The target is a thioredoxin-dependent arsenate reductase from Enterococcus, an enzyme that converts arsenate to arsenite. The site studied here combines strands, loops and flanking helices, and presents both nonpolar and charged side chains.

Target sequence: MKKIYFLCTGNSCRSQIAEGYARKYLSTSKFEIRSAGIETHGLNPRAVKIMAEDGIDISKQTSDLIDRDYFAQADLIITLCGDAKDKCPAVPNNHEHLHWDLKDPAQAVGSEEEILAEFRKVREVIKTKVSDLNQYAPSL

The starting design was a helical minibinder of 63 residues: SNFFSKYIGDPDLEYPILMAIILAILYPDEREAIRAVRDYLKEQAKKNPKVRKVYEEYVRRYG

All structures and outcomes were computed, so statements about binding describe predicted interfaces untested by experiment. Each trial altered the best design so far, called the incumbent, and only improvements were carried forward.

## Trial 1: Met19

The Met19 to Asn variant was dropped, being predicted to bind worse. In the binder's first helix, methionine had rested against target Pro89 and His97. The variant could not be placed reliably, perhaps because short, polar asparagine replaces that nonpolar packing poorly.

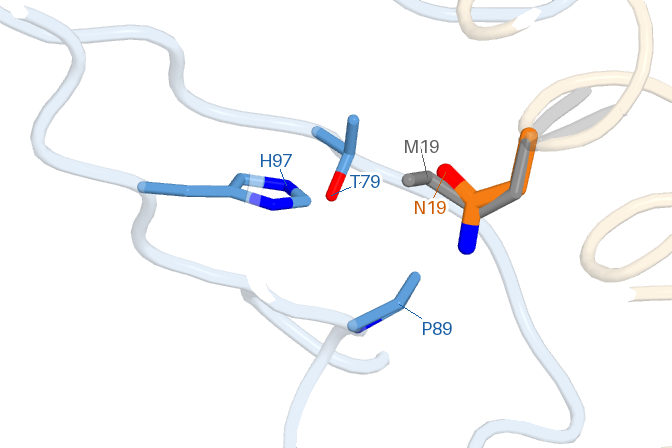
Met19 to Asn overlaid on the earlier pose near target Pro89 and His97, with the old side chain gray, the new orange and target residues blue. In every panel, a dashed line is a polar contact in that particular model; the discussion ignores those that don't recur across predictions.

## Trial 2: Glu14

Glu14 to Trp was flagged for a predicted loss of affinity. This first-helix glutamate had formed a salt bridge with target Arg14 and hydrogen bonds to target Thr9 and the Gly82 backbone. Bulky, neutral tryptophan cannot reproduce that network, which may explain why no dependable binding arrangement emerged.

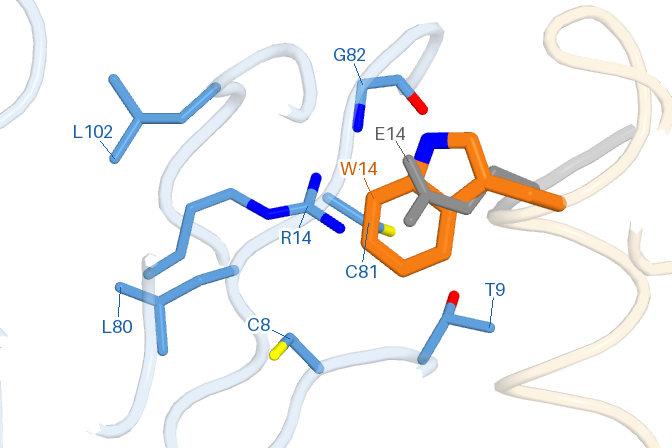
Glu14 to Trp overlaid on the earlier pose near target Thr9, Arg14 and Gly82.

## Trial 3: Tyr40

Predicted binding strength for Tyr40 to Leu was higher than the incumbent's, and the substitution was kept. The second-helix tyrosine had leaned on target Pro89, whereas leucine made no steady contact. Binder Tyr15, however, gained a hydrogen bond between its backbone and that of target Gly82. Removing the ring may have let the first helix settle better.

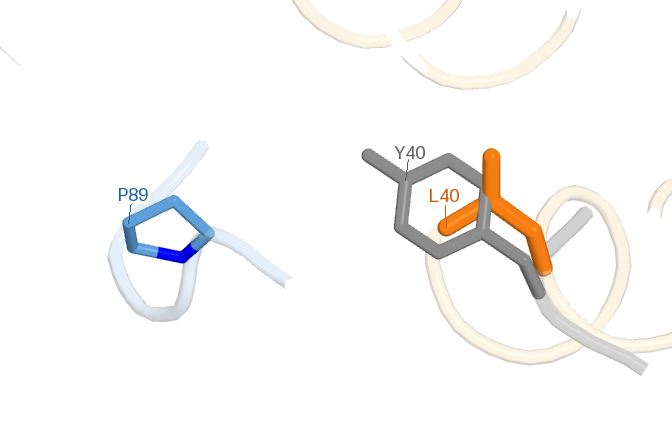
Tyr40 to Leu beside target Pro89.

## Trial 4: Gly9, Pro11 and Glu14

Against the incumbent, the variant combining Gly9 to Gln, Pro11 to Thr and Glu14 to Met was modelled as binding far more weakly. In the loop before the first helix, Gly9 had made a backbone hydrogen bond to target Gln107, which Pro11 grazed. The variant's placement was uncertain. Altered loop geometry and loss of the acid facing target Arg14 could both have contributed.

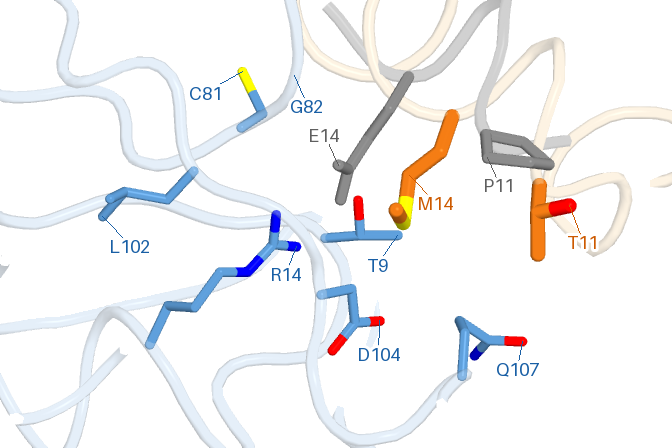
Glu14 to Met and Pro11 to Thr near target Arg14, Gly82 and Gln107.

## Trial 5: Glu14, Leu18 and Ile22

With Glu14 to Gln, Leu18 to Ile and Ile22 to Trp applied, expected binding was greatly reduced. Along the first helix, Leu18 had touched target Ile38, Thr79 and Cys81, and Ile22 had met target Phe71. No convincing complex resulted. Charge, branching and bulk changed together on one helical face, so their effects could not be separated.

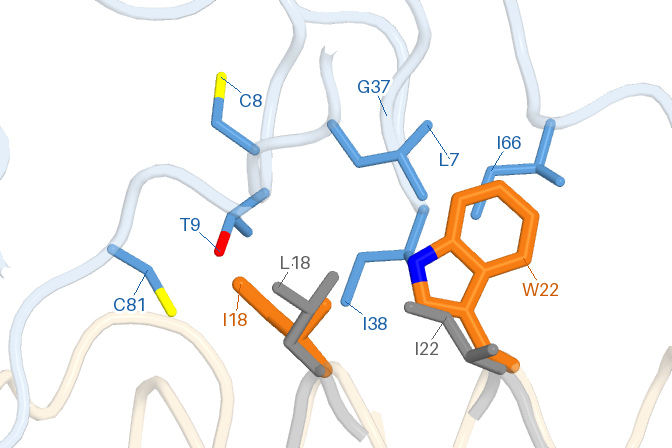
Ile22 to Trp and Leu18 to Ile overlaid on the earlier pose near target Leu7, Ile38 and Cys81.

## Trial 6: Leu26

Introduced into the incumbent, Leu26 to Val greatly tightened predicted binding and was retained. At the end of the first helix, both residues contacted target Phe71 and Pro92. Binder Leu23 now reached target Pro89, and binder Tyr27 hydrogen-bonded to the backbone of target Ala90. The shorter side chain probably preserved nonpolar packing while letting its neighbours approach.

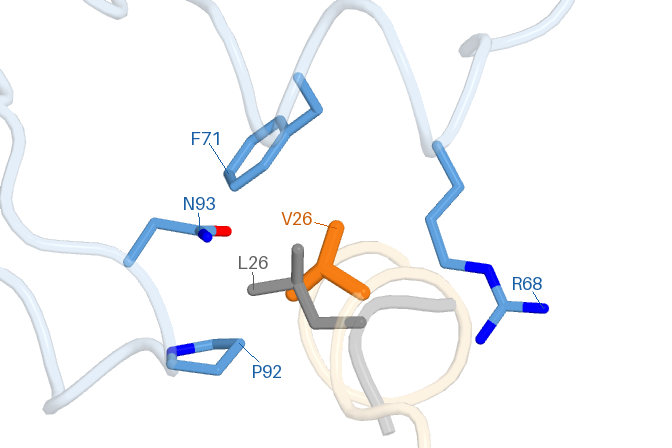
Leu26 to Val beside target Phe71 and Pro92.

## Trial 7: Ile21

The Ile21 to Gly variant was kept, with better predicted binding. Isoleucine had projected from the first helix onto target Ile38, which glycine only brushed. Binder Ser5 gained a hydrogen bond to target Glu39, and binder Ile8 and Ile22 reached target Thr9 and Leu7, respectively. Other contacts disappeared, including the bond from binder Glu14 to target Thr9. Glycine usually destabilizes helices, but here removing bulk may have allowed a better overall fit.

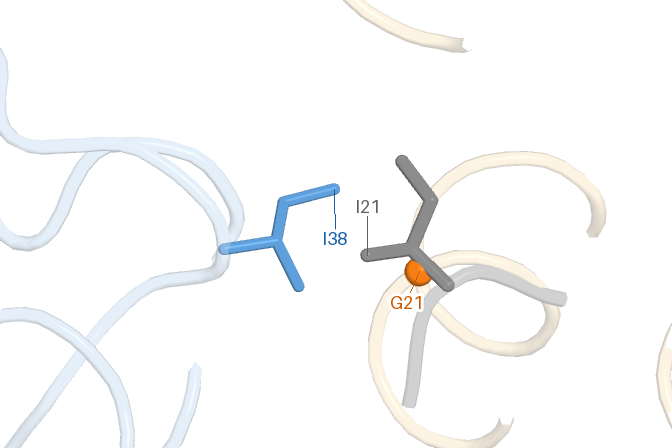
Ile21 to Gly beside target Ile38.

## Trial 8: Arg31

Arg31 to Glu registered as neutral for predicted affinity and was not adopted. Neither side chain at this second-helix position held a steady target contact, which probably explains why reversing the charge mattered little.

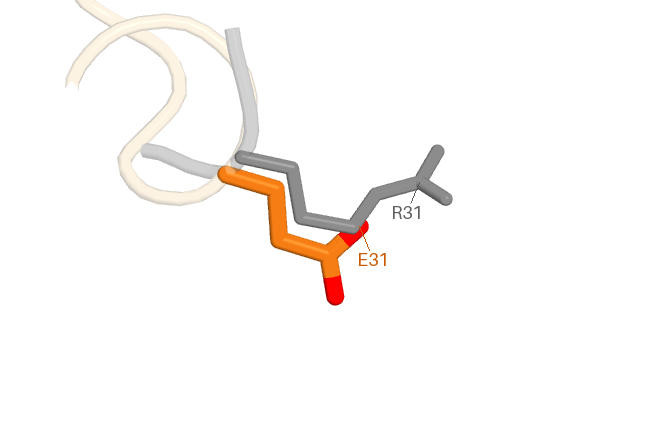
Arg31 to Glu, with no target residue close enough to draw.

## Trial 9: Glu14

Computed binding strength for Glu14 to Leu was far below the incumbent's. Leucine lay against target Gly82 but lost the hydrogen bond to its backbone and the salt bridge with target Arg14. Binder Gly9 also lost its bond to target Gln107. Nonpolar contact apparently could not replace a well-paired carboxylate.

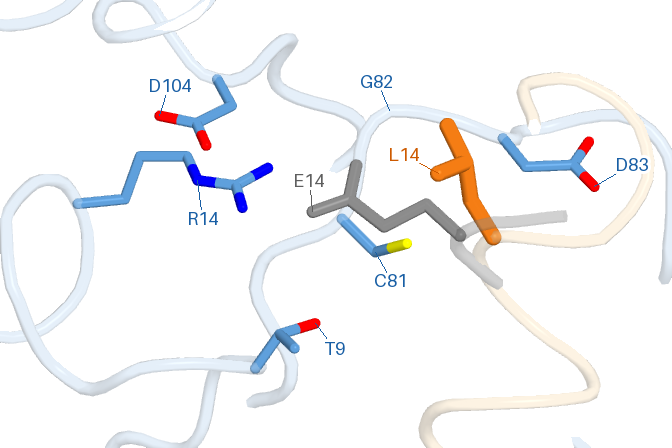
Glu14 to Leu near target Arg14, Cys81 and Gly82.

## Trial 10: Tyr15

The Tyr15 to Trp variant and the incumbent were predicted to bind about equally, so tyrosine stayed. Both rings extended from the first helix to target Cys81, Ala84 and His99. There seemed to be room for a larger aromatic group, but it found no new partner.

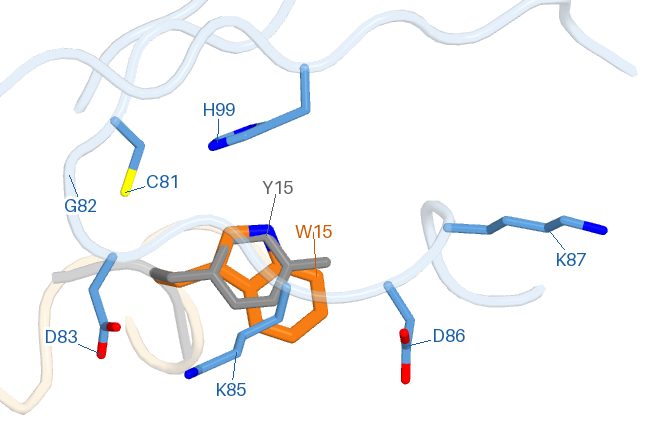
Tyr15 to Trp near target Cys81, Lys85 and His99.

## Trial 11: Glu14, Ile17 and Ile25

With Glu14 to Tyr, Ile17 to Asn and Ile25 to Asp in place, predicted binding fell sharply. In the first helix, Ile17 had skimmed target Ile38, while Ile25 had covered target Ile38 and Ile66. The variant had no trustworthy orientation. Losing the salt bridge at position 14 and setting a charge against nonpolar surface were both plausible causes.

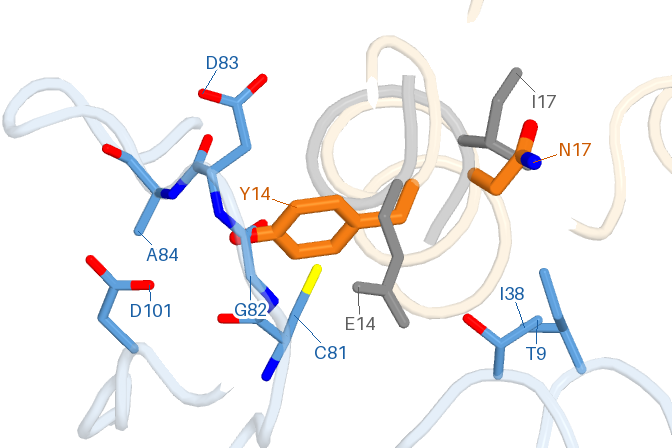
Glu14 to Tyr and Ile17 to Asn overlaid on the earlier pose near target Thr9, Ile38 and Cys81.

## Trial 12: Val26

Built into the incumbent, Val26 to Leu loosened modelled binding. Leucine still met target Phe71 and Pro92, but binder Tyr27 lost target Pro92, and contact with target Thr9 passed from binder Ile8 to Leu18. This reversal supported the inference that the shorter valine seats the helix better.

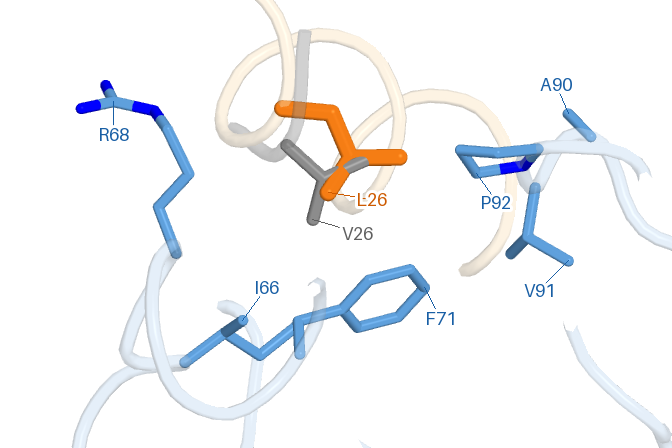
Val26 to Leu beside target Phe71 and Pro92.

## Trial 13: Gly21, Ile25 and Val26

The variant carrying Gly21 to Phe, Ile25 to Trp and Val26 to Tyr was discarded, with far worse predicted binding. The rings added packing against target Ile38, Phe71 and Asn93, respectively, but binder Ser5, Ile8 and Ile22 lost contacts with target Glu39, Thr9 and Ile66. Their combined bulk may have shifted the helix, buying local contact at the expense of overall fit.

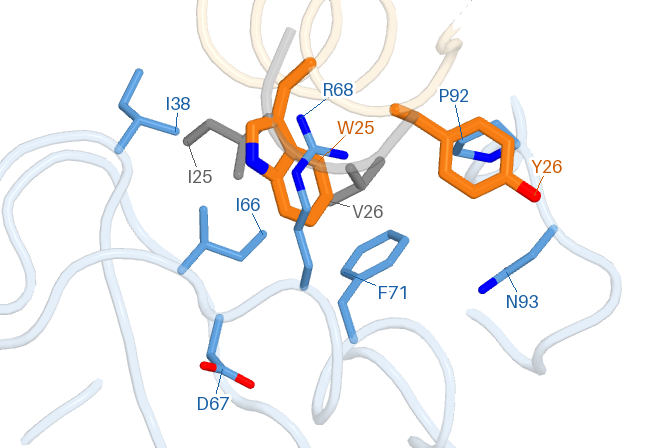
Val26 to Tyr and Ile25 to Trp near target Ile66, Phe71 and Pro92.

## Trial 14: Glu14, Tyr15 and Val51

Together, Glu14 to Asp, Tyr15 to Glu and Val51 to Ala were flagged for a predicted affinity gain, and all were carried forward. Aspartate kept the salt bridge with target Arg14 and the bond to the Gly82 backbone, and no longer lay near the like charge of target Asp104. Glu15 retained tyrosine's packing partners and added hydrogen bonds to target His99 and the Lys85 backbone. Binder Met19 gained target Thr79 and His99, although binder Gly9 lost its bond to Gln107.

Position 51, in the third helix, made no steady contact. The acids therefore offered the likelier explanation, but no substitution was tested alone.

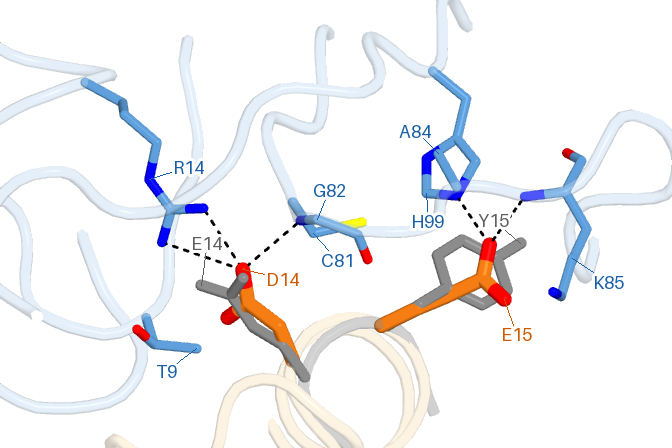
Tyr15 to Glu and Glu14 to Asp near target Arg14, Lys85 and His99.

## Trial 15: Lys42

Expected binding strength for Lys42 to Glu was level with the incumbent's, and lysine remained. This second-helix position had no lasting target contact before or after, consistent with its indifference to charge reversal.

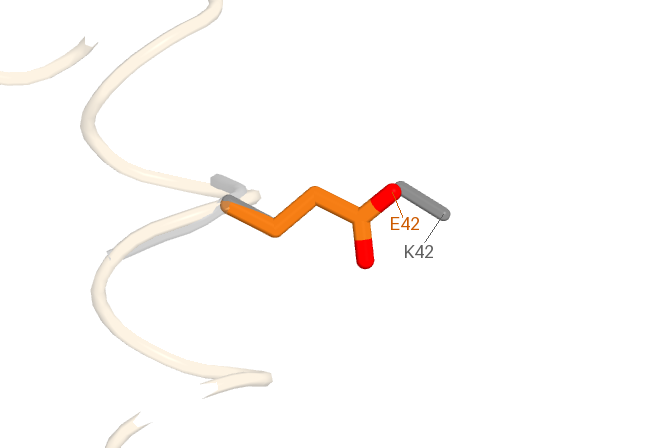
Lys42 to Glu, with no target residue near enough to show.

## Trial 16: Gln44

Compared with the incumbent, the Gln44 to Phe variant was computed to bind about the same and was set aside. From the second helix, phenylalanine pressed on target Pro89, which glutamine had scarcely reached, while binder Glu15 lost its packing against target Lys85. The gain and loss may have cancelled.

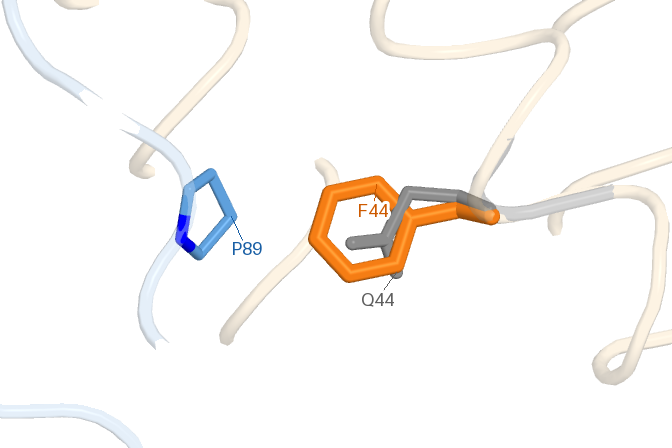
Gln44 to Phe beside target Pro89.

## Trial 17: Asp14

With Asp14 to Asn applied, predicted binding was much reduced. Asparagine formed no salt bridge with target Arg14 and only grazed target Cys81, Gly82 and Asp83. Binder Glu15 also lost its hydrogen bond to target His99. Because the amide closely matches aspartate in size, this comparison pointed strongly to the negative charge as the important feature.

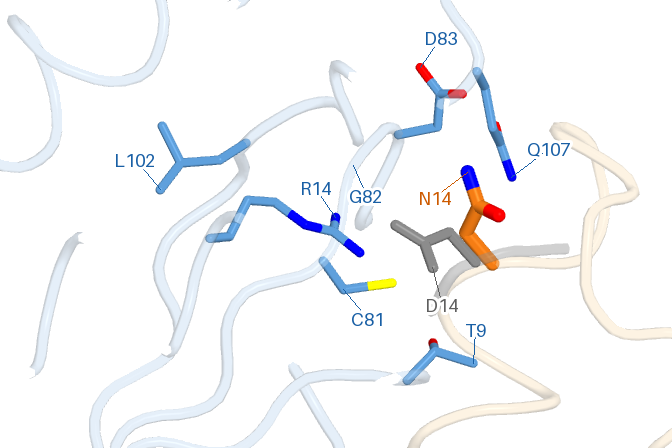
Asp14 to Asn near target Arg14, Cys81 and Gly82.

## Trial 18: Ile17

Placed in the incumbent, Ile17 to Gln greatly loosened predicted binding. Isoleucine had only lightly touched target Ile38. Glutamine settled against target Thr9, while binder Leu18 lost that partner and binder Ile8 lost target Ile38. The polar side chain may have disturbed neighbouring packing, although the contacts did not fully explain so large a loss.

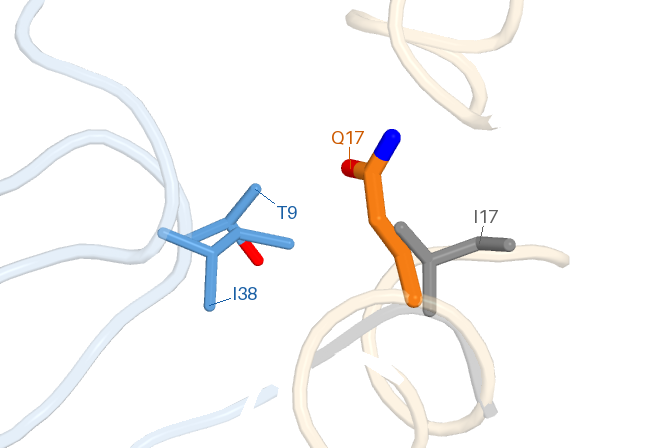
Ile17 to Gln near target Thr9 and Ile38.

## Trial 19: Leu18

The Leu18 to Phe variant was rejected, being predicted to bind far worse. Phenylalanine kept leucine's contacts with target Cys8, Thr9, Thr79 and Cys81 and added Leu7, but binder Asp14 lost its salt bridge with target Arg14. The larger ring may have displaced the helix enough to separate that pair.

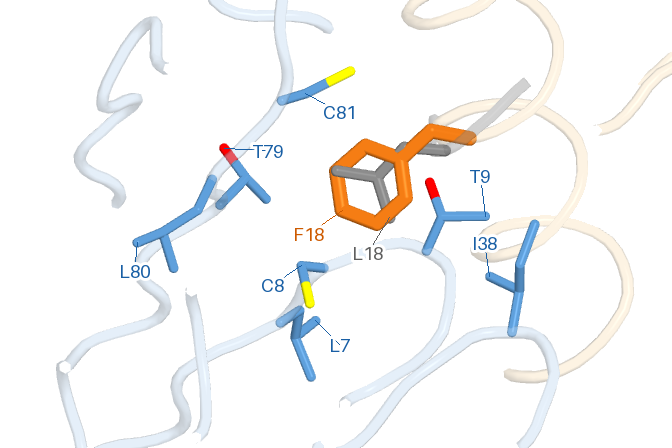
Leu18 to Phe among target Leu7, Cys8, Thr9, Thr79 and Cys81.

## The design and its lessons

The best design came from trial 14. It carried Asp14, Glu15, Gly21, Val26, Leu40 and Ala51, had a confidently modelled interface, and was predicted to bind far better than the start.

Final sequence: SNFFSKYIGDPDLDEPILMAGILAIVYPDEREAIRAVRDLLKEQAKKNPKARKVYEEYVRRYG

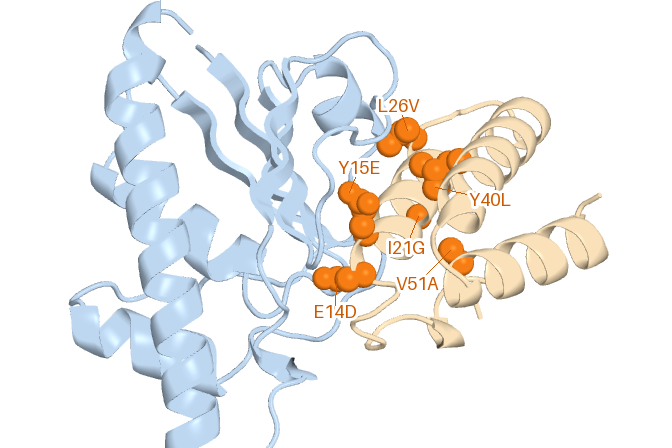
The final complex, with the target pale blue, the binder pale orange and side chains differing from the start as orange spheres.

The predictions favor an interface carried by the binder's first helix. Its clearest need is an acid at position 14, paired with target Arg14 and the Gly82 backbone. Position 15 accepts an aromatic ring, but the best combination placed glutamate there, beside Asp14, bonding to target His99 and Lys85.

Further along, the predictions favor moderately sized nonpolar side chains: Ile17, Leu18 and Met19, with Ile22 and Ile25 covering the patch around target Ile66. Smaller residues are preferred at positions 21, 26 and 40, where glycine, valine and leucine each improved on the original. Charge reversals away from the interface offer little. The changes to avoid are neutralizing position 14, putting polar amides at 17 or 19, and adding bulk at 18 or 26, or across 21, 25 and 26 together.